User: Which surface of the PTS sugar transporter subunit IIA from Sneathia does this antibody Fv cover? I have these sequences, numbered sequentially along each chain.
Target: MYGVIVTAHGSLATGLESALKLVNGEMKNVKYCNFLETYTSEDIKEKIKKAIQELEDYEGIFILTDIMGGTPSNQAVLLSQNEKNIKVLGGVNFSMLYAAANAEGNMEVALKDILEEFKEVIGYFGQEEKSSEQALFSDGI
Starting VH and VL: VH: EVQLQESGTELVKPGASVKISCKASGYTFTSSRSHWVKQRPEQGLEWIGYIDFFNFFTKYNEKFKVKATLTADQSSSTAYMQLNSLTSEDSAVYFCKRNFFGEDSYEYWGQGTTLTVSS VL: DIELTQSPSSLSASLGGKVTITCKASQDVDGYLGWYQHKPGKGPRLLIHYASELQPGIPSRFRGSGSGRDYSFSISNLEGGDIATYYCLQYSSPHTFGGGTKLEIK

The two are predicted to dock like this:
Amino acid sequence: MYGVIVTAHGSLATGLESALKLVNGEMKNVKYCNFLETYTSEDIKEKIKKAIQELEDYEGIFILTDIMGGTPSNQAVLLSQNEKNIKVLGGVNFSMLYAAANAEGNMEVALKDILEEFKEVIGYFGQEEKSSEQALFSDGI
Amino acid sequence: EVQLQESGTELVKPGASVKISCKASGYTFTSSRSHWVKQRPEQGLEWIGYIDFFNFFTKYNEKFKVKATLTADQSSSTAYMQLNSLTSEDSAVYFCKRNFFGEDSYEYWGQGTTLTVSS
Amino acid sequence: DIELTQSPSSLSASLGGKVTITCKASQDVDGYLGWYQHKPGKGPRLLIHYASELQPGIPSRFRGSGSGRDYSFSISNLEGGDIATYYCLQYSSPHTFGGGTKLEIK
Repeated sequence: MYGVIVTAHGSLATGLESALKLVNGEMKNVKYCNFLETYTSEDIKEKIKKAIQELEDYEGIFILTDIMGGTPSNQAVLLSQNEKNIKVLGGVNFSMLYAAANAEGNMEVALKDILEEFKEVIGYFGQEEKSSEQALFSDGI
Repeated sequence: EVQLQESGTELVKPGASVKISCKASGYTFTSSRSHWVKQRPEQGLEWIGYIDFFNFFTKYNEKFKVKATLTADQSSSTAYMQLNSLTSEDSAVYFCKRNFFGEDSYEYWGQGTTLTVSS
Repeated sequence: DIELTQSPSSLSASLGGKVTITCKASQDVDGYLGWYQHKPGKGPRLLIHYASELQPGIPSRFRGSGSGRDYSFSISNLEGGDIATYYCLQYSSPHTFGGGTKLEIK
């Protein structure tokens, strides 16, 4: 099992916490670091650093951020340069959090599974055009 | 206490399809994964794949990717496995395993479903 | 796919004795290895996860160890109830069982 840290602008991280609690219940392996309006980059760095320390007994840590290159993401990347198995992801949503919180196995495989599970929820209703092409080809079998 | 009840023994003809079920009772509200495992005397245990009960994401052993289709009915807490184009090599005992997420992550196993494909 | 070579394929031992089963992976599995007990007519039972972590309610006479590609499982103070087939499972990428070890007690 992996540790998970969600860090994002405003209250997005704790907003995602409320959704995860509804689906999975209380998750001890997940920590949440809001980047609030009054925070400096040092403030968010210290919150992320504390969360990493609280998760030190896990095999590795996934840090989920909202915007690649944003302040929470940049601080997470800098902190990840130390000795721990830490992976930093951008573009967090509920599906990414759900997949990361429940991840297991080798860390590189777990990362791949998180991203695949995340990508499967991206879409819109009415995507039948791709399915219709596949159905037309199945007629030739 | 969580209990898994699999569908009963099946006797089927080669080339047919079969759908095996696994229902959880005594469950909690947390989400879960349902895994499937094939048992044959000469080959031991083989992992087939899993389905997630919340988002329906599936992961398969490549050996079974064409053979098996995993589905779930969240409202009845029932996982399904459909096996297609049956051959004698599909004759086996099939177990379901359910892993619930949350503070208690115990795994639970069904009793097994015996499938016999008669030639 | 990661292959698991489990040895031996069968064992015979005396009550009160000790047995050791080995599991060698074709690739590093980083401790993502479990040990199962399987008796006829029942579902498998997880004894040990993460190479060495006992499941709740499992006696300490069951022991797992190892790292990387090389893992061991032992049962001390053998009891009649330990007659079963034992499997290692890697869950690093994706899931593979070992060939099993049939334990008999003479």

Model: VH lies over a helical face: V23 and N24 at one end, F94, Y98 and N102 in the middle, and the acidic D113, E116, E117 and E120 at the other. VL reaches the target's E59 and its 104–106 loop. Both the structures and the binding effects here are computed, the effects by a model that scores predicted interfaces; nothing is measured, and whether any variant really binds is unknown.

User: Take the starting design as the current lead. What do VH F29Y (CDR-H1) and E103R (CDR-H3) do together?

Model: The predicted effect is about neutral, so the current lead stays. F29 lightly touches the target's L22 and V23; Y29 keeps only V23. E103 sits loosely near E26, and R103 lies near N24 and E26 without forming a salt bridge. VH T30 loses its contact with N24. Both changes probably matter little because both side chains sit at the edge of the interface.

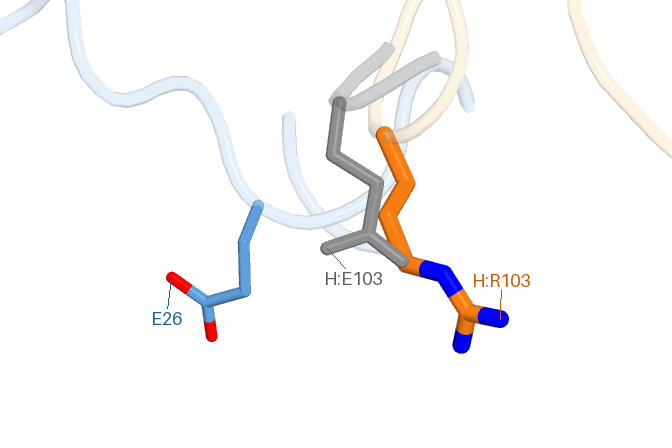
VH E103R near the target's E26, with the old side chain gray, the new one orange and the target blue. Throughout, dashed lines are the polar contacts of just the one model drawn; the text counts only contacts that most of the models share.

User: And a variant with VH R33I (CDR-H1), VH K59N (CDR-H2) and VL S92G (CDR-L3)?

Model: Computed binding goes down sharply, and the changes are dropped. In the current lead, R33 forms a salt bridge with the target's E104, K59 forms one with D113, and S92 shares a backbone-to-backbone H-bond with N106. The variant has no reliable modelled pose, so its new contacts can't be read. Losing two positive charges facing acidic residues is a likely contributor, though the three changes aren't separated.

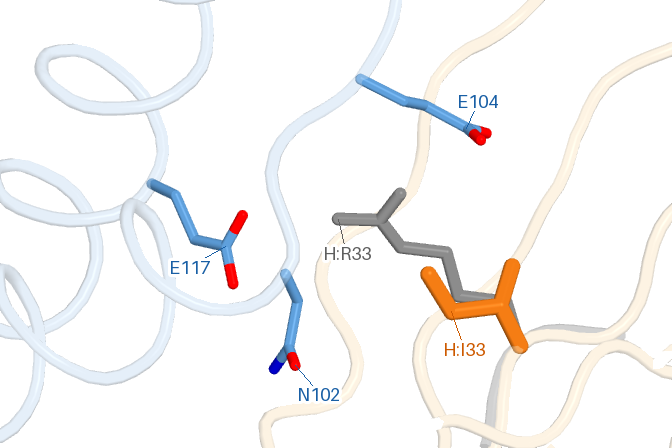
VH R33I, laid onto the earlier design's pose, near the target's N102, E104 and E117.

User: What about VH F57Y (CDR-H2) with VH F101L and G102K (both CDR-H3)?

Model: This combination is disfavored by the calculation, and the current lead stands. F57 lies against the target's E116, E117 and E120; Y57 keeps the last two. L101 holds F101's contact with N102 and adds Y98, plus an H-bond from its backbone to N24. K102 keeps only a light touch on N24, where G102 also neared E26 and M27. T30 loses N24 again. These mixed contacts don't clearly explain the drop.

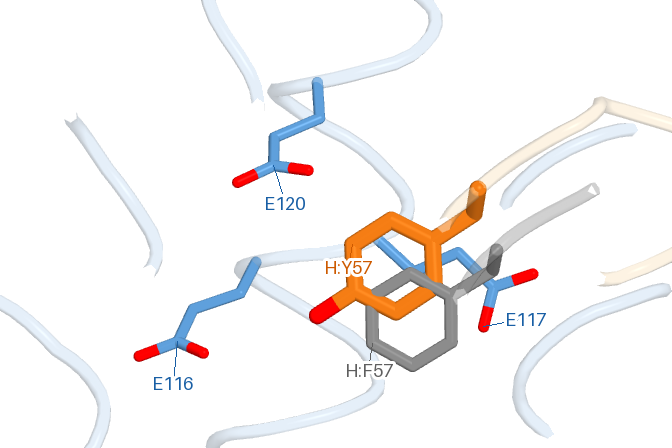
VH F57Y near the target's E116, E117 and E120.

User: Now three changes in CDR-H2: VH N55H, F57N and K59R?

Model: The predicted effect is strongly negative, so none is kept. N55 H-bonds to the target's E117, F57 covers the E116/E117/E120 patch, and K59 pairs with D113. Again the variant lacks a trustworthy pose. K59R preserves the positive charge, so charge loss can't be the reason; replacing F57's broad ring with a small polar side chain may be part of it.

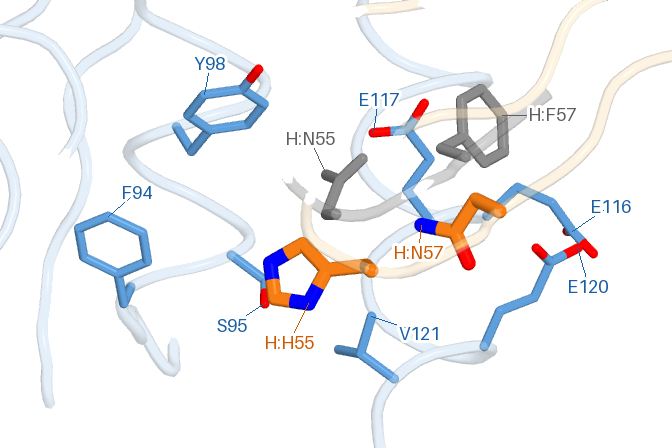
VH N55H and F57N near the target's F94, S95, Y98, E116, E117, E120 and V121.

User: How does VH N55T (CDR-H2) with VL Y32H (CDR-L1) fare?

Model: Computed binding goes up, and this variant becomes the current lead. T55 keeps the H-bond to the target's E117 and also touches Y98. Y32 H-bonds to Y2 and to the backbone of G105; H32 gives up Y2, keeps the G105 bond and gains one to E59. VL D30 loses its H-bond to N106. Histidine can carry positive charge, which may suit E59, but the two changes aren't tested apart.

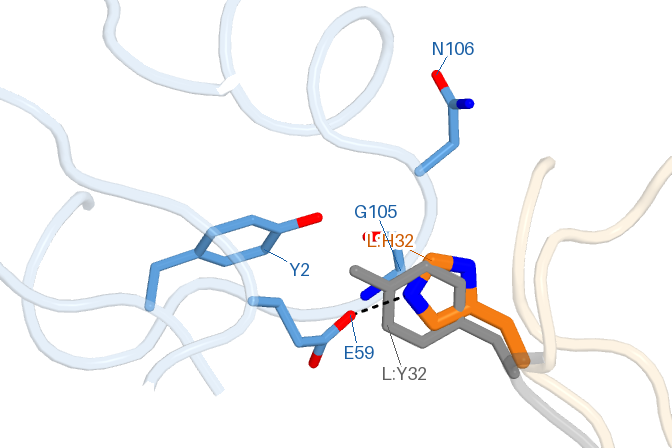
VL Y32H near the target's Y2, E59, G105 and N106.

User: From there, what about VH T30S (CDR-H1), VH D52R (CDR-H2) and VL Y50E (CDR-L2)?

Model: The calculation disfavors this variant heavily, and the current lead is unchanged. S30 only grazes the target's N24, which T30 rests against. D52 H-bonds to Y98 despite lying near the like-charged E117; R52 loses that bond but touches Y98 and A99 and forms a salt bridge with E117. VH R33 switches its salt bridge from E117 to E104, and F101 loses Y98. Y50 rests on E59, whereas E50 sets acid beside acid, a plausible penalty.

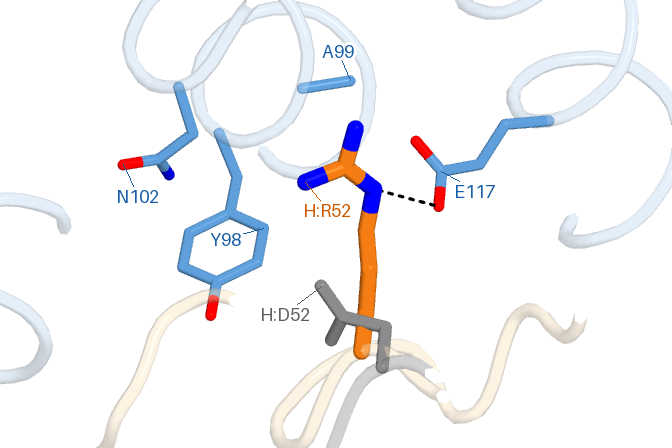
VH D52R near the target's Y98, A99, N102 and E117.

User: Next, VH F54L (CDR-H2), VH E103P (CDR-H3) and VL H95Y (CDR-L3)?

Model: The predicted effect is positive, and all three changes enter the current lead. L54 keeps F54's contacts with the target's V23, F94 and Y98. P103 gives up E103's salt bridge with K28 and rests on G25 instead. Y95 H-bonds to E104, which H95 only brushed. VH S31 also gains a side-chain H-bond to the backbone of V23. The new polar contacts may outweigh the lost salt bridge, but no single change can be credited.

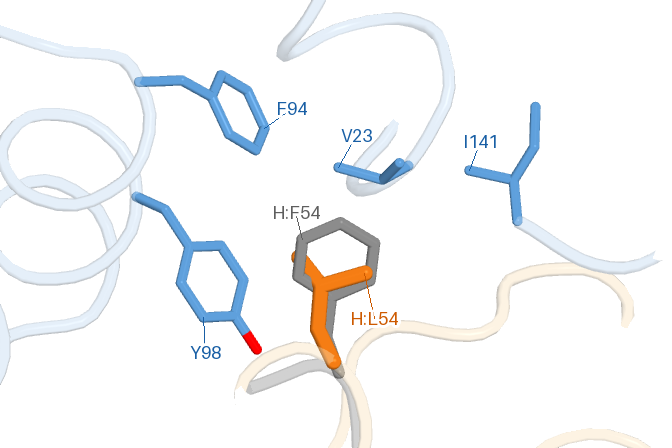
VH F54L near the target's V23, F94, Y98 and I141.

User: And VH F29Y and T30M (both CDR-H1) with VL D30G (CDR-L1)?

Model: This variant is favored by the calculation and becomes the current lead. Y29 keeps F29's contacts with the target's V23, N24 and G25. T30 only skims V23; M30 lies firmly against it and adds a backbone-to-backbone H-bond. VL D30 sits near the like-charged E59, and G30 removes that charge. VH S31 gains contact with N24, while R33 loses its salt bridge with E117. Methionine's larger nonpolar surface probably suits V23, though the changes came together.

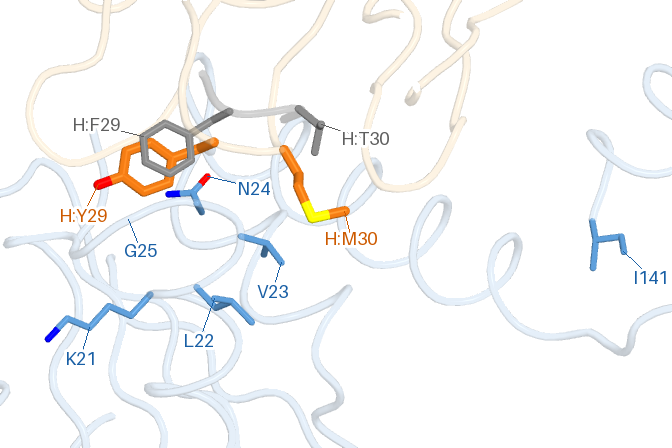
VH F29Y and T30M near the target's K21, L22, V23, N24, G25 and I141.

User: What follows from VH S32T and R33G (both CDR-H1) with VL Y91K (CDR-L3)?

Model: Computed binding falls steeply, so the current lead stays. S32 grazes the target's Y98; T32 H-bonds to it through its backbone and touches N102. R33's light contact with E117 vanishes with G33. K91 turns Y91's contact with E104 into a salt bridge. Yet the whole pose shifts: Y29 leaves V23, M30 loses its backbone bond there, and S31 loses its H-bond to N24. The new salt bridge apparently doesn't make up for this.

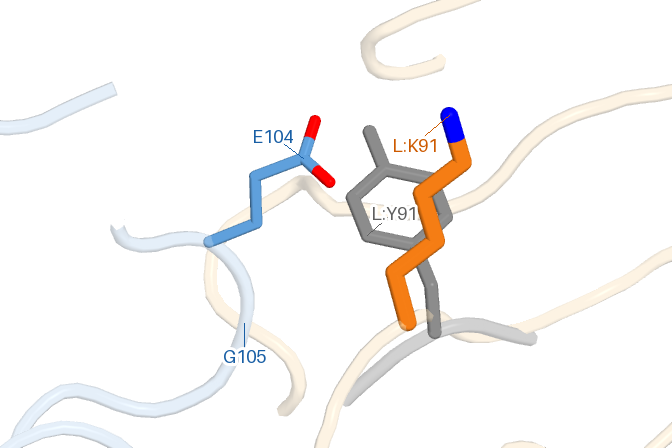
VL Y91K near the target's E104 and G105.

User: Try VH Y29T and S32I (both CDR-H1) with VH L54M (CDR-H2)?

Model: The predicted effect is negative, and nothing is carried forward. T29 only skims the target's V23, where Y29 also covers N24 and G25. I32 touches Y98 as lightly as S32 did. M54 keeps V23 and Y98 but loses F94. M30 comes away from V23, and S31 no longer rests on N24. Threonine is probably too small to replace the tyrosine.

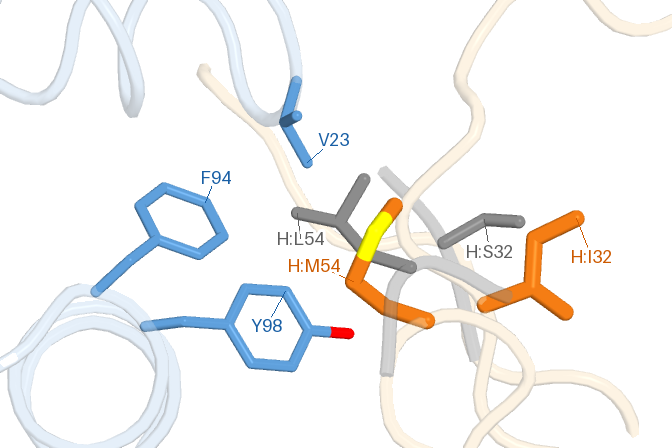
VH L54M and S32I near the target's V23, F94 and Y98.

User: How about VH Y29V (CDR-H1) with VH D52N and L54D (both CDR-H2)?

Model: Computed binding drops by a large margin, leaving the current lead in place. V29 keeps only a faint touch on the target's V23, and M30 again loses its hold there. N52 trades D52's H-bond to Y98 for one to E117. D54 keeps Y98 but loses V23 and F94. A charged side chain likely fits poorly where leucine meets nonpolar residues.

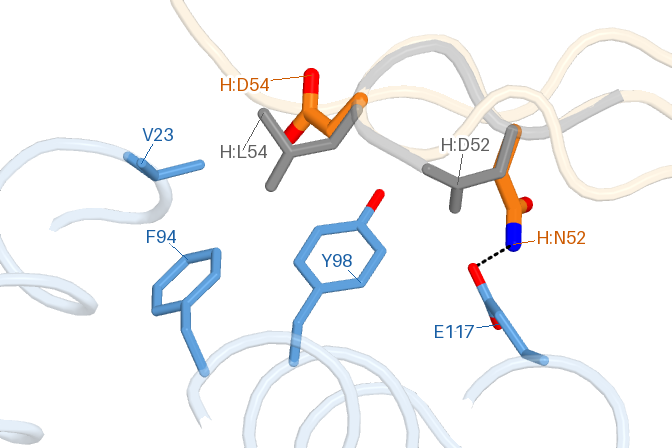
VH L54D and D52N near the target's V23, F94, Y98 and E117.

User: And VH G102Q (CDR-H3), VL Y50N (CDR-L2) and VL S92T (CDR-L3)?

Model: This one is strongly disfavored by the calculation and is set aside. Q102 gains contact with the target's G25 and a side-chain H-bond to the backbone of E26, but P103 loses G25. Y50 touches and H-bonds to E59; N50 does neither reliably. T92 keeps S92's backbone-to-backbone bond with N106, and H32 gains contact with N106. VL Y91 comes off E104. Asparagine's smaller size may explain the loss at E59.

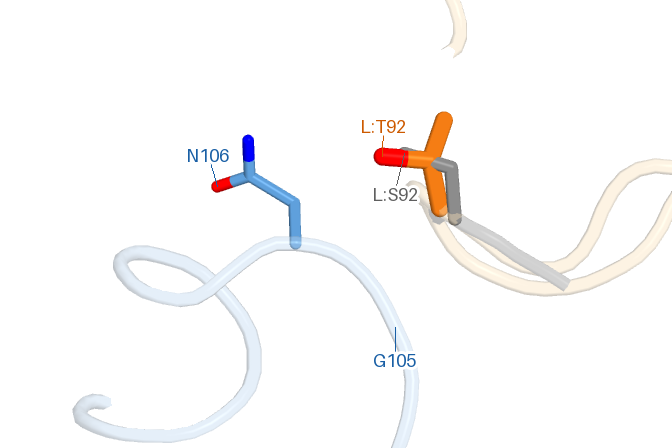
VL S92T near the target's G105 and N106.

User: What of VH M30L and S31G (both CDR-H1) with VL E53T (CDR-L2)?

Model: The calculation sees essentially no difference, so the current lead is retained. L30 reproduces M30's contact and backbone bond with the target's V23. G31 loses S31's side-chain bonds and its contact with Y98, but keeps the backbone bond to V23 and makes another to N24. S32 gains a backbone H-bond to Y98. Neither E53 nor T53 holds a lasting contact. The retained backbone bonds may offset the lost side chain.

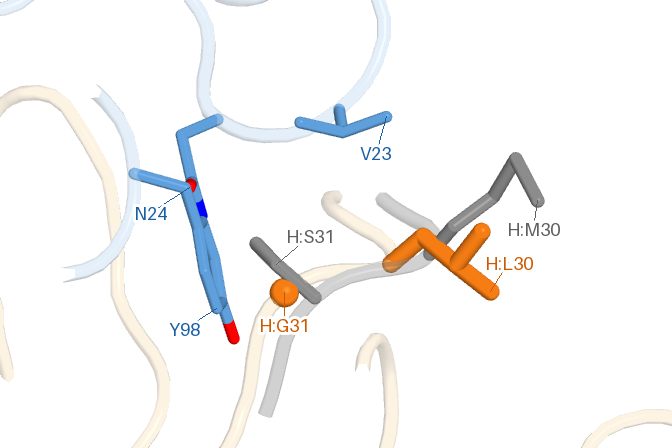
VH S31G and M30L near the target's V23, N24 and Y98.

User: Then VH F101D (CDR-H3) with VL Y91V and S92G (both CDR-L3)?

Model: The predicted effect is markedly negative, and the current lead holds. F101 spans the target's Y98 and N102; D101 keeps only N102. V91 still touches E104, but G92 loses the backbone bond to N106. R33 gains salt bridges with E104 and E117, and H32 reaches N106, while Y29 and M30 both leave V23. Losing F101's aromatic surface is a likely part of the cost.

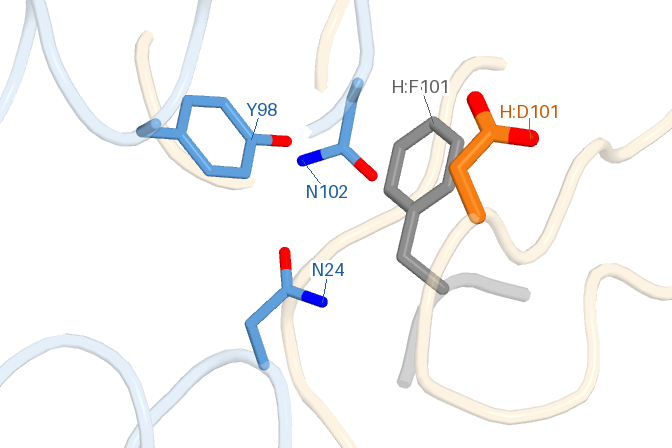
VH F101D near the target's N24, Y98 and N102.

User: And VH F57Y (CDR-H2) with VL S93R (CDR-L3)?

Model: Computed binding stays about level, and the current lead is kept. Y57 touches the target's E116, E117 and E120 just as F57 does, and adds an H-bond to E116. R93 rests on V109, which S93 only grazes. The added contacts bring no predicted gain; tyrosine probably serves much like phenylalanine here because both are large and aromatic.

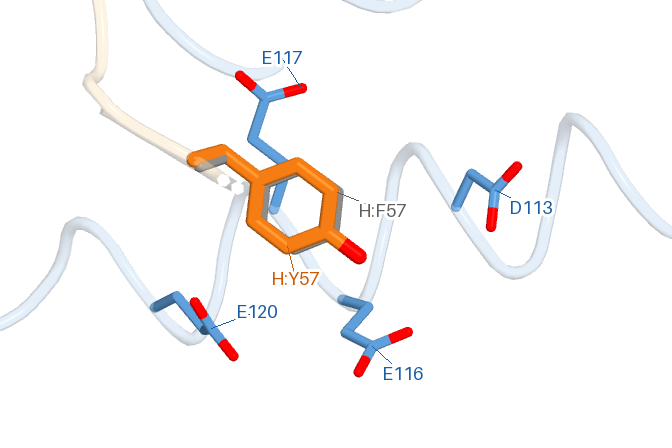
VH F57Y near the target's D113, E116, E117 and E120.

User: Which variant ends up best, and what does this target want from a binder?

Model: The best is the variant that brought in VH F29Y and T30M with VL D30G, on top of VH N55T, F54L and E103P and VL Y32H and H95Y. Its computed binding is far above the starting design's.
Final VH and VL: VH: EVQLQESGTELVKPGASVKISCKASGYTYMSSRSHWVKQRPEQGLEWIGYIDFLTFFTKYNEKFKVKATLTADQSSSTAYMQLNSLTSEDSAVYFCKRNFFGPDSYEYWGQGTTLTVSS VL: DIELTQSPSSLSASLGGKVTITCKASQDVGGHLGWYQHKPGKGPRLLIHYASELQPGIPSRFRGSGSGRDYSFSISNLEGGDIATYYCLQYSSPYTFGGGTKLEIK

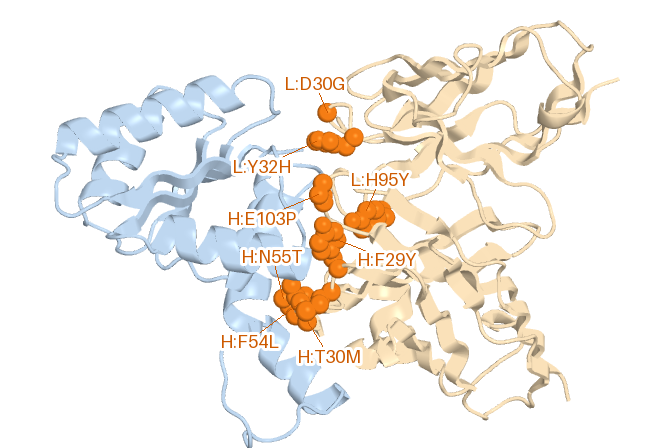
The whole final complex, target pale blue and binder pale orange, with the side chains that differ from the start as orange spheres.

Model: Most changes came in groups, so these lessons are what the predictions favor, not isolated effects. Against the target's V23 and N24, they favor a large aromatic at VH 29 and a nonpolar M or L at VH 30; T or V at 29 appears only in losing variants. Facing V23, F94 and Y98, VH 54 wants a nonpolar side chain, with L kept and D a poor prospect. VH 101 favors F over Y98 and N102.

On the acidic end, VH 57 wants an aromatic, F or Y, while T55 reaches E117 and K59 pairs with D113. Positive charge isn't a cure-all: K59R, D52R and VL Y91K all sit in variants that fall far, the last two despite new salt bridges. D52, with its H-bond to Y98, is best left alone.

For VL, H32 and Y50 suit E59, and S92 holds N106 through its backbone. Avoid acid near E59, small replacements for the large side chains at VH 29, VH 57 and VL 50, and any change that pulls CDR-H1 away from V23.